Nanobody design against a Flavobacteriales S4 domain protein

This site asks a binder to cover greasy side chains while accommodating the charged and polar groups between them. Burying hydrocarbon is generally favorable, but stripping water from a charge is costly unless a partner replaces it. The target is an RNA-binding S4 domain-containing protein from a Flavobacteriales bacterium, and the binder is a 118-residue nanobody. Nothing here was measured; all structures and binding effects are computed predictions.

Target sequence: MRIDKFLWCVRLARTRSEATGFCSNGKVMIDDEIVKPSKMIYPNAVLKFKVNPIWRSFKIIEIPKSRVGAKLVNTLIIETTTQADLDLIHQIAQTNRENRSQGLKGRPTKKDRRDLDDWTN

Starting nanobody: QVQLVESGGGLVQAGGSLRLSCAASRSSVFILHMGWYRQAPGKQRELVADINLLGAADYADSVKGRFTIARDNAKNTAYLQMNSLKPEDTAVYYCNALALGPDYQELWGQGTQVTVSS

Folding the sequences together gives this model.
């Protein structure tokens, strides 16, 4: 099955066109490589999806024949995102809250400004 | 278990503005889509606005140009900015989200009343 069809089948995308757009915008990896919408996928492949500021990671368990109901999605993919990446989201949220409450918004370092821009997308 | 925590709403005069907020109770849960439906008395629930992981939004025709949906993926929070409110926007607004995980499927908020007076 093509990756763009698969994203639609497992409800990661609302439509086939949205799924194709995710791939074309570089938001989808298979086995740590950015893929075209036409990439063929198989069970046990590692799917990564860009959800700023991290890549959410999933193991593909089974390829469906067609789009499934929401409650069946968990039988087809299992999230494998590392705890370190999940902790990074928490750290960024805490830092942004502290900077805002302390009024440190005015002059971030060049690195801090880039990190904030990347993570708020 | 993950819950949707809603805020905002209330009573406002026509032409006014309100901002609704909807946050997943855990920031680490994978939320595919977030959005709002609304239901006025005697009417069916209708989609108002929806936003995907990449920030692409869909709007009902009746709210285009007046309402703006946005999401903060780090906080798993969506915001609905409602401008130029009309009496026909009066409804209960329900946050909706689709989450992945054994305990996370389709999530609904308790609903928030929005009343627009003339």
């Amino acid at each position: 099955m093509r990756i763009d069809k698969f994203l639609w089948c497992v409800r990661l995308a609302r439509t086939r066109s949205e799924a194709t757009g995710f791939c074309s915008n570089g938001k989808v990896m298979i086995d740590d490589e950015i893929v075209k919408p036409s990439k063929m996928i198989y069970p046990n492949a590692v799917l990564k999806f860009k959800v700023n500021p991290i890549w959410r990671s999933f193991k593909i368990i089974e390829i469906p024949k067609s789009r499934v109901g929401a409650k069946l999605v968990n039988t087809l993919i299992i999230e494998t995102t590392t705890q370190a990446d999940l902790d990074l989201i928490h750290q960024i949220a805490q830092t942004n809250r502290e900077n805002r409450s302390q009024g440190l918004k005015g002059r971030p370092t060049k690195k801090d400004r880039r990190d904030l821009d990347d993570w708020t997308n | 278990q993950v819950q949707l925590v809603e805020s905002g709403g209330g009573l406002v005069q026509a032409g006014g503005s309100l901002r609704l907020s909807c946050a997943a109770s855990r920031s680490s849960v994978f939320i595919l889509h977030m959005g709002w439906y609304r239901q006025a008395p005697g009417k069916q629930r209708e989609l108002v606005a929806d936003i995907n992981l990449l920030g692409a939004a869909d709007y009902a025709d009746s709210v285009k140009g007046r309402f703006t949906i946005a999401r903060d993926n780090a906080k798993n929070t969506a915001y609905l900015q409602m401008n130029s409110l009309k009496p026909e926007d009066t409804a209960v607004y329900y946050c909706n989200a689709l989450a992945l995980g054994p305990d996370y499927q389709e999530l609904w908020g308790q609903g928030t009343q929005v009343t627009v007076s003339s």

Numbering is sequential along each chain, with no antibody scheme. Initially, the binder's CDR1 sets Phe30 against target Leu12, Val51, Arg56 and Phe58. In CDR2, Asp50 and Asp58 form salt bridges to target Arg14, while CDR3 reaches target Val73 and Asn74. Substitutions always refer to the binder.

1. Binding is evaluated for F30L, A56N and P102D, which together greatly help it in the prediction. In CDR1, Leu30 keeps the phenylalanine's partners except target Leu12, while CDR2's Asn56 makes no lasting contact. In CDR3, Asp102 gains a backbone hydrogen bond to target Asn74, and Tyr104 settles against target Arg11 and Val73. A better-seated CDR3 may outweigh losses that include the binder's Asp58 salt bridge. All three substitutions carry forward.

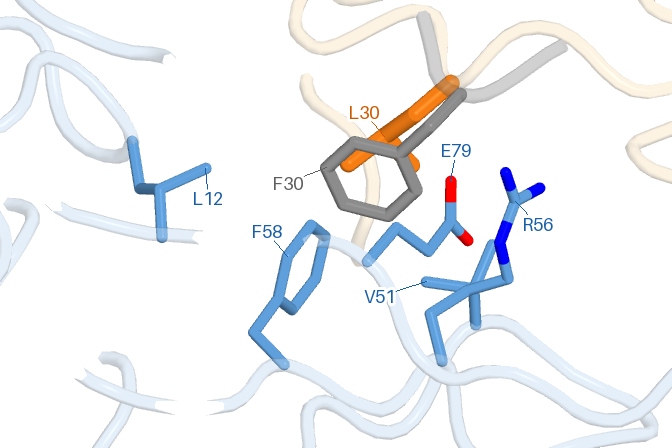
F30L beside target Leu12, Val51, Arg56 and Phe58, with the old side chain gray, the new one orange and target residues blue. Here and below, any dashes link polar atoms that lie close in one sampled model; some don't hold up in repeat predictions, and the text doesn't count them.

2. With L30Y and L54F, predicted binding deteriorates sharply versus the best design so far. Leu30 had rested on target Val51, Arg56 and Phe58, and CDR2's Leu54 on target Phe22 and Lys27. No reliable pose emerges, so neither new ring can be singled out, and both are dropped.

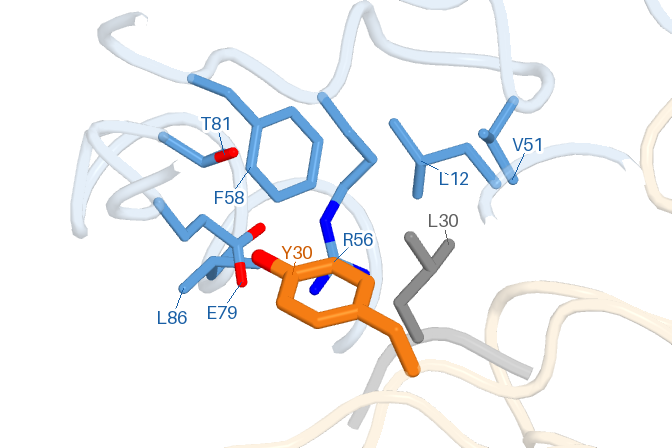
L30Y laid onto the earlier pose, near target Val51, Arg56 and Phe58.

3. If you make L54M, L100R and Y104I, expected binding goes far down. The model cannot place this binder with confidence. Arginine puts a charge where CDR3's Leu100 covered target Phe58, and isoleucine removes the ring lying on target Arg11, Ala70 and Val73. Either could be costly, as could the more flexible methionine.

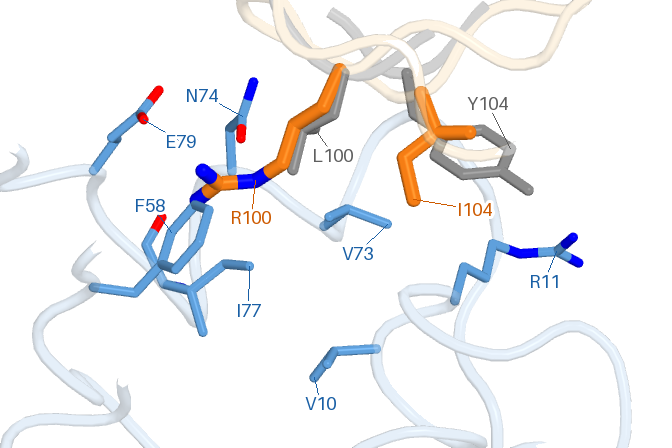
L100R and Y104I on the earlier pose, with target Arg11, Phe58 and Val73.

4. According to the structural model, L32Y, L100F and Y104F greatly decrease binding. Again the pose is uncertain. Rings may be too bulky where Leu32 met target Leu12 and Leu100 met target Phe58, although the loss of the binder's Tyr104 hydroxyl could also matter.

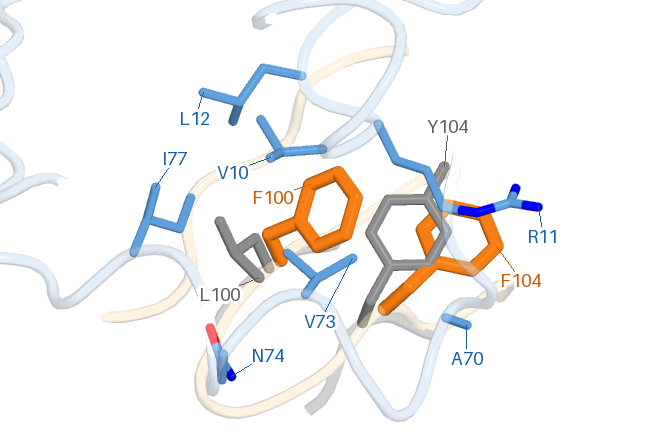
Y104F and L100F superposed on the earlier pose, near target Arg11, Ala70 and Val73.

5. In this run, L30Q, G101P and Y104S appear to compromise predicted binding severely. There is no dependable pose to inspect. Polar side chains replace the binder's Leu30 and Tyr104, both of which covered nonpolar surface, and proline restricts the CDR3 backbone beside target Asn74. Any of these might contribute.

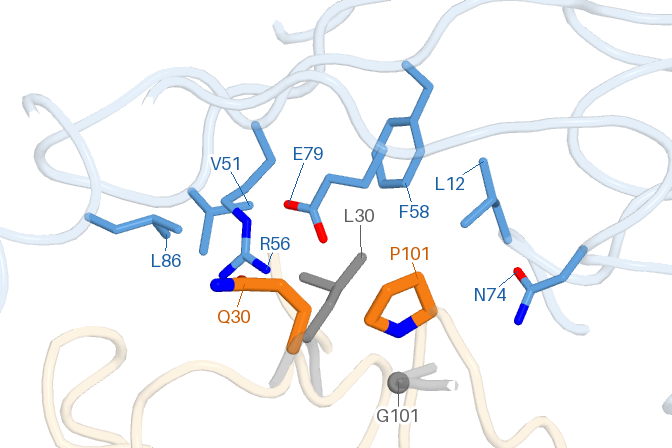
L30Q and G101P placed on the earlier pose, with target Val51, Phe58 and Asn74.

6. Relative to the best design so far, S28T and L54F seem to favor complex formation in the model. In CDR1, Thr28 keeps the backbone hydrogen bond to target Arg56 and adds packing against target Leu86. Phe54 retains target Phe22 and Lys27 and extends to Val28, Phe49 and Lys50, a surface of rings and hydrocarbon stems that plausibly suits an aromatic partner. Both are kept, which casts suspicion on Tyr30 in design 2.

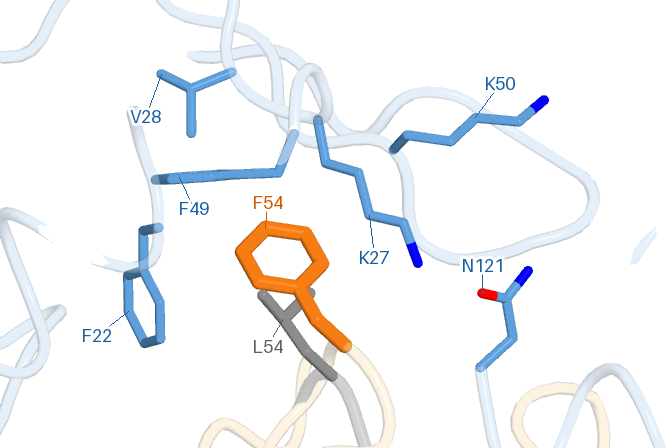
L54F among target Phe22, Lys27, Val28, Phe49 and Lys50.

7. Evaluating L53F, D58N and Q105E predicts that they hurt binding badly. The nanobody adopts a different pose, with CDR2's Phe53 against target Leu86, whereas Leu53 sat on target Phe22 and Phe49. Binder positions 58 and 105 have no persistent contact before or after, making the larger ring the likeliest cause.

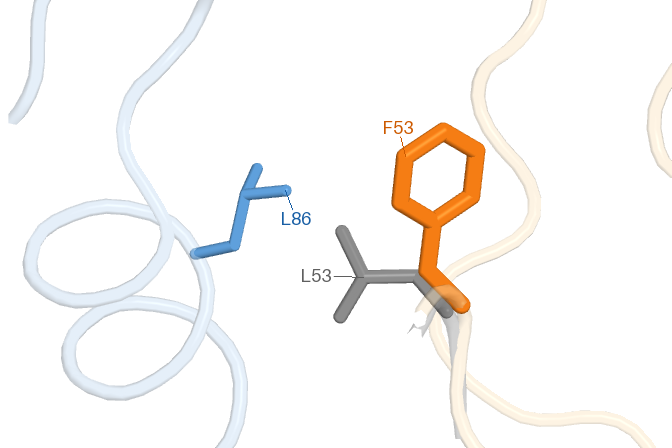
L53F near target Leu86, with the old binder laid onto the new pose.

8. For L30F, L53F and Q105E, computed binding falls steeply. Here Phe53 keeps target Phe22 and Phe49 and adds Val51, which Phe30 also reaches, while Glu105 stays clear of the target. The added contacts do not explain the loss, but both designs containing Phe53 fare poorly.

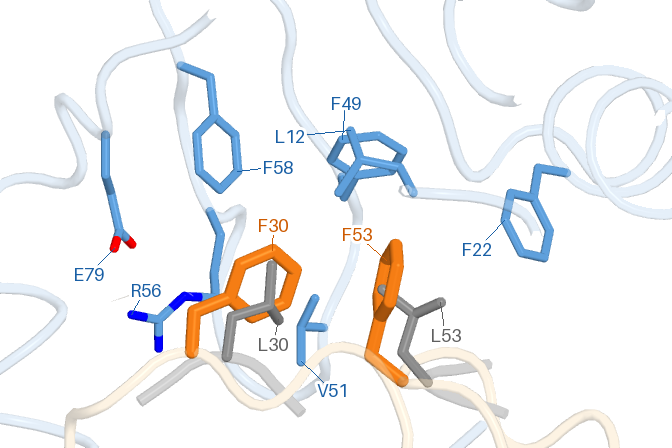
L30F and L53F with target Phe22, Phe49, Val51 and Phe58.

9. Make L30F, G55P and D103Y, and predicted binding goes down. Phe30 again adds target Val51, Pro55 makes no stable contact, and Tyr103 only grazes target Asn74, as the aspartate did. The binder's Phe54 trades target Phe49 for Gly21, and Tyr104 takes over Gly101's backbone bond to target Asn74. Subtle distortion of CDR2 or CDR3 may be responsible.

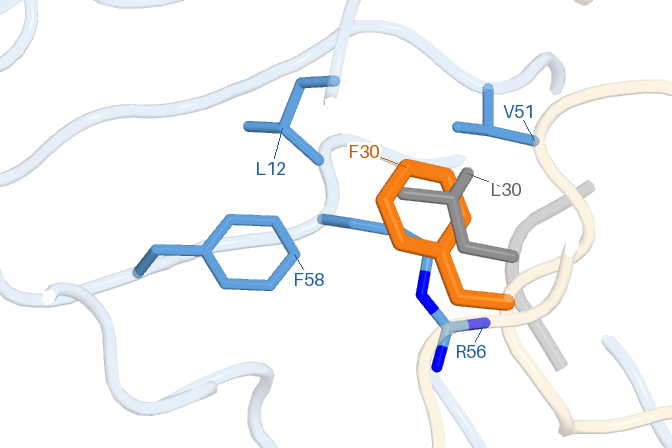
L30F against target Val51, Arg56 and Phe58.

10. The model indicates that L30F, D58N and L98A increase binding. Restored Phe30 keeps target Arg56 and Phe58 and now reaches Phe49, plausibly a good setting for an aromatic ring. Asn58 just brushes target Arg14, and CDR3's Ala98, like the leucine, has no steady partner. The gain cannot be assigned to one substitution, and comes despite binder Leu53 leaving target Phe22 and Tyr104 losing a hydrogen bond to the target's Arg11 backbone. All three carry forward.

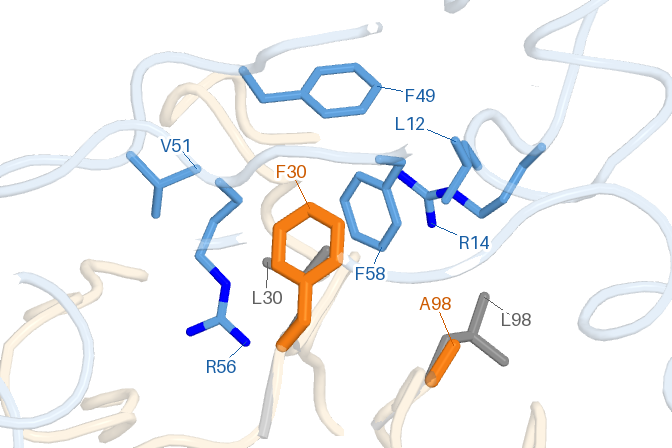
L30F and L98A with target Arg14, Phe49, Arg56 and Phe58.

11. By the run's predictions, N56S, Q105E and E106D appear neutral. Ser56 gives up a marginal contact with target Asn25, and both CDR3 positions stay off the interface. The substitutions are not kept, but the apparent tolerance of Glu105 further implicates Phe53 in designs 7 and 8.

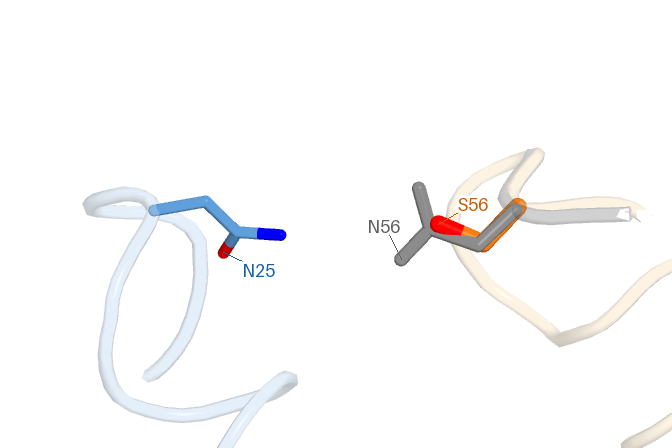
N56S beside target Asn25.

12. Against the best design so far, S27Y and Y104N seem to strongly disfavor the modelled complex. Where CDR1's Ser27 skimmed a target helix, Tyr27 packs on its Ala93 and Arg97 and hydrogen-bonds to the latter. Asn104 bonds to the backbone of target Ala70 but abandons Arg11 and Val73. The new polar contacts probably cannot repay the loss of the ring.

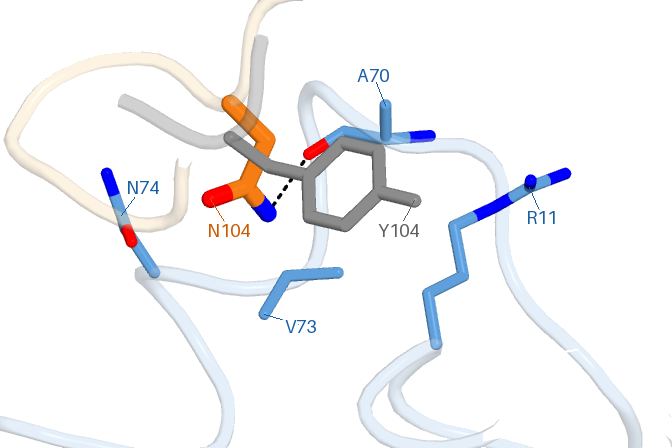
Y104N with target Arg11, Ala70 and Val73.

13. Binding is computed for H33Y, D102S and E106D, which hurt it greatly. CDR1's Tyr33 still lies against target Arg14, Ser102 keeps the backbone bond to target Asn74, and Asp106 remains uninvolved. However, binder Leu53 loses target Val51, and Phe54 loses target Val28. The larger ring may displace CDR2, though these small shifts hardly explain so large a drop.

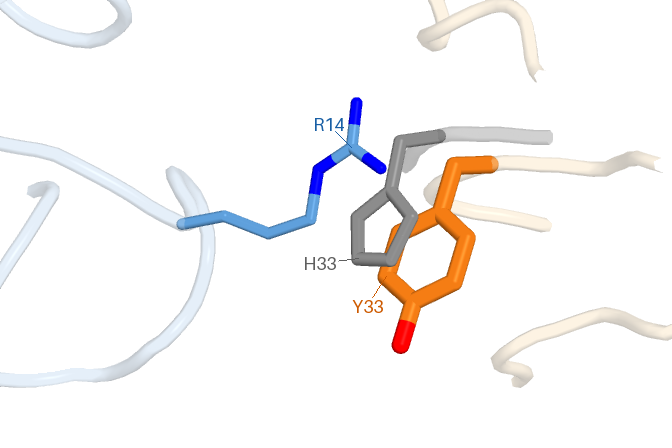
H33Y against target Arg14.

14. With H33W, N52D and Y104R, predicted binding deteriorates greatly. The pose shifts, although Trp33 stays on target Arg14. CDR2's Asn52 had hydrogen-bonded to target Glu18, where Asp52 now sets one negative charge beside another. Likewise, Arg104 approaches target Arg11, bonding to its backbone but losing target Val73. Repulsion is a reasonable explanation, and the binder's Phe30, Leu53 and Phe54 all lose some packing.

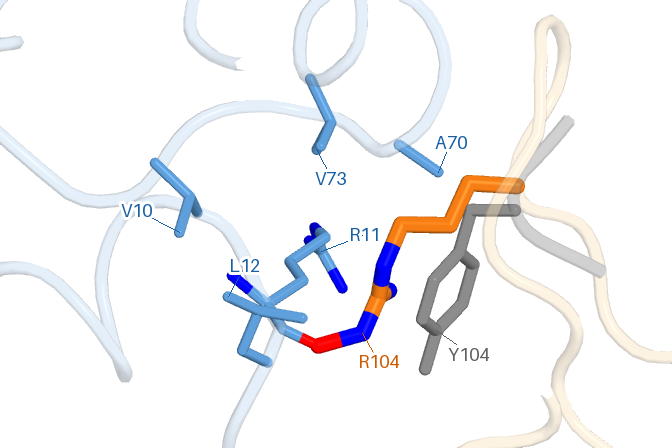
Y104R near target Arg11, Ala70 and Val73.

15. If you introduce S27Q, F30W and F54E, expected binding plummets. No trustworthy pose remains. Glutamate replaces the ring covering target Phe22, Val28 and Phe49, probably a poor place for a charge, and tryptophan may overfill the space beside target Phe58. The role of the binder's Gln27 is unknown.

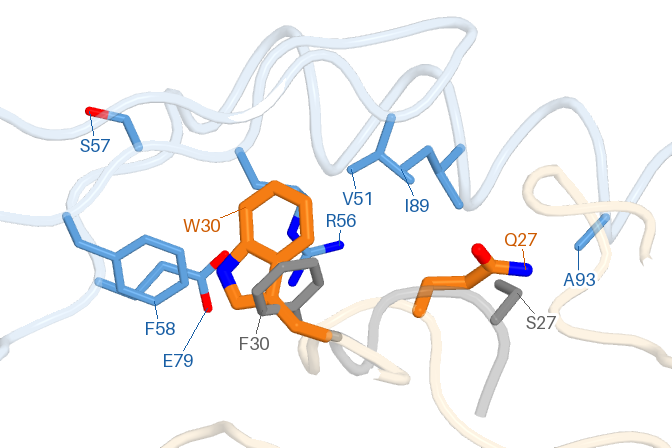
F30W and S27Q laid onto the earlier pose, near target Arg56, Phe58, Ile89 and Ala93.

16. According to the model, I31V and D103G leave binding essentially unaffected. CDR1's position 31 has no regular partner with either side chain, and Gly103 grazes target Asn74 as the aspartate did. Binder Gly101 loses its backbone bond to that residue without evident cost. Neither substitution is retained.

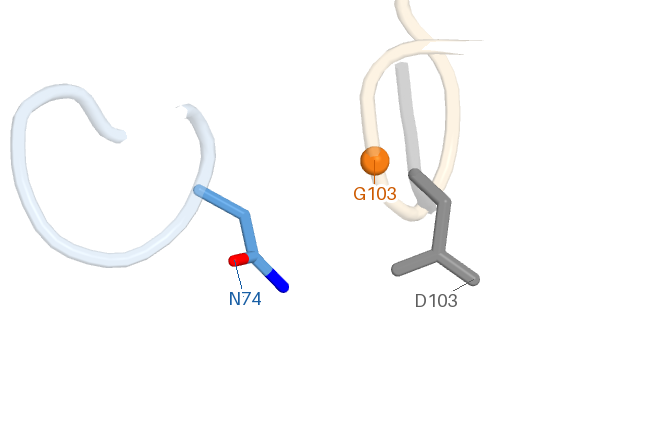
D103G beside target Asn74.

The best overall is design 10, which has a confidently modelled interface and is predicted to bind far better than the start. It carries S28T, L54F, A56N, D58N, L98A and P102D, with the original Phe30 restored.

Final nanobody: QVQLVESGGGLVQAGGSLRLSCAASRSTVFILHMGWYRQAPGKQRELVADINLFGNANYADSVKGRFTIARDNAKNTAYLQMNSLKPEDTAVYYCNAAALGDDYQELWGQGTQVTVSS

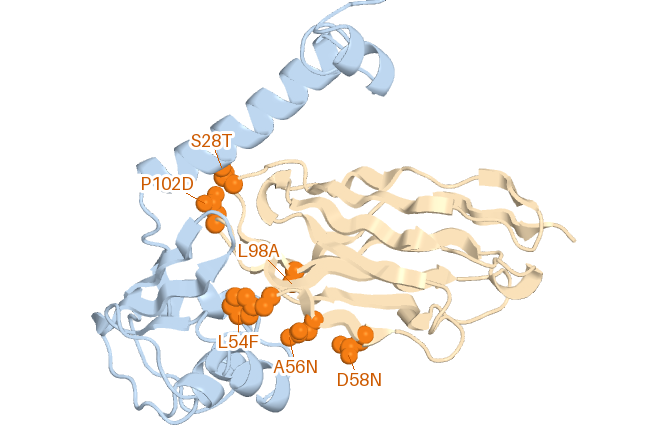
The final complex, with the target pale blue, the binder pale orange and side chains that differ from the start as orange spheres.

The predictions favor a binder that covers the target's nonpolar patches with side chains of the right size. That means Phe30 against target Phe49, Arg56 and Phe58 (leucine is also tolerated), Phe54 over target Phe22, Lys27 and Val28, and Tyr104 across target Arg11, Ala70 and Val73. Leucines at binder positions 32, 53 and 100 fill in around these rings, and Thr28 adds target Leu86.

The favored polar arrangement places binder His33 and Asp50 at target Arg14, neutral Asn52 at target Glu18, and backbone hydrogen bonds at target Arg56 and Asn74. Binder positions 31, 56, 105 and 106 appear to accept modest changes.

Because substitutions came in groups, the cautions are inferences. The predictions argue against replacing the binder's Tyr104, enlarging its Leu53 or His33, putting charges on the greasy patches, or bringing like charges up to target Glu18 and Arg11.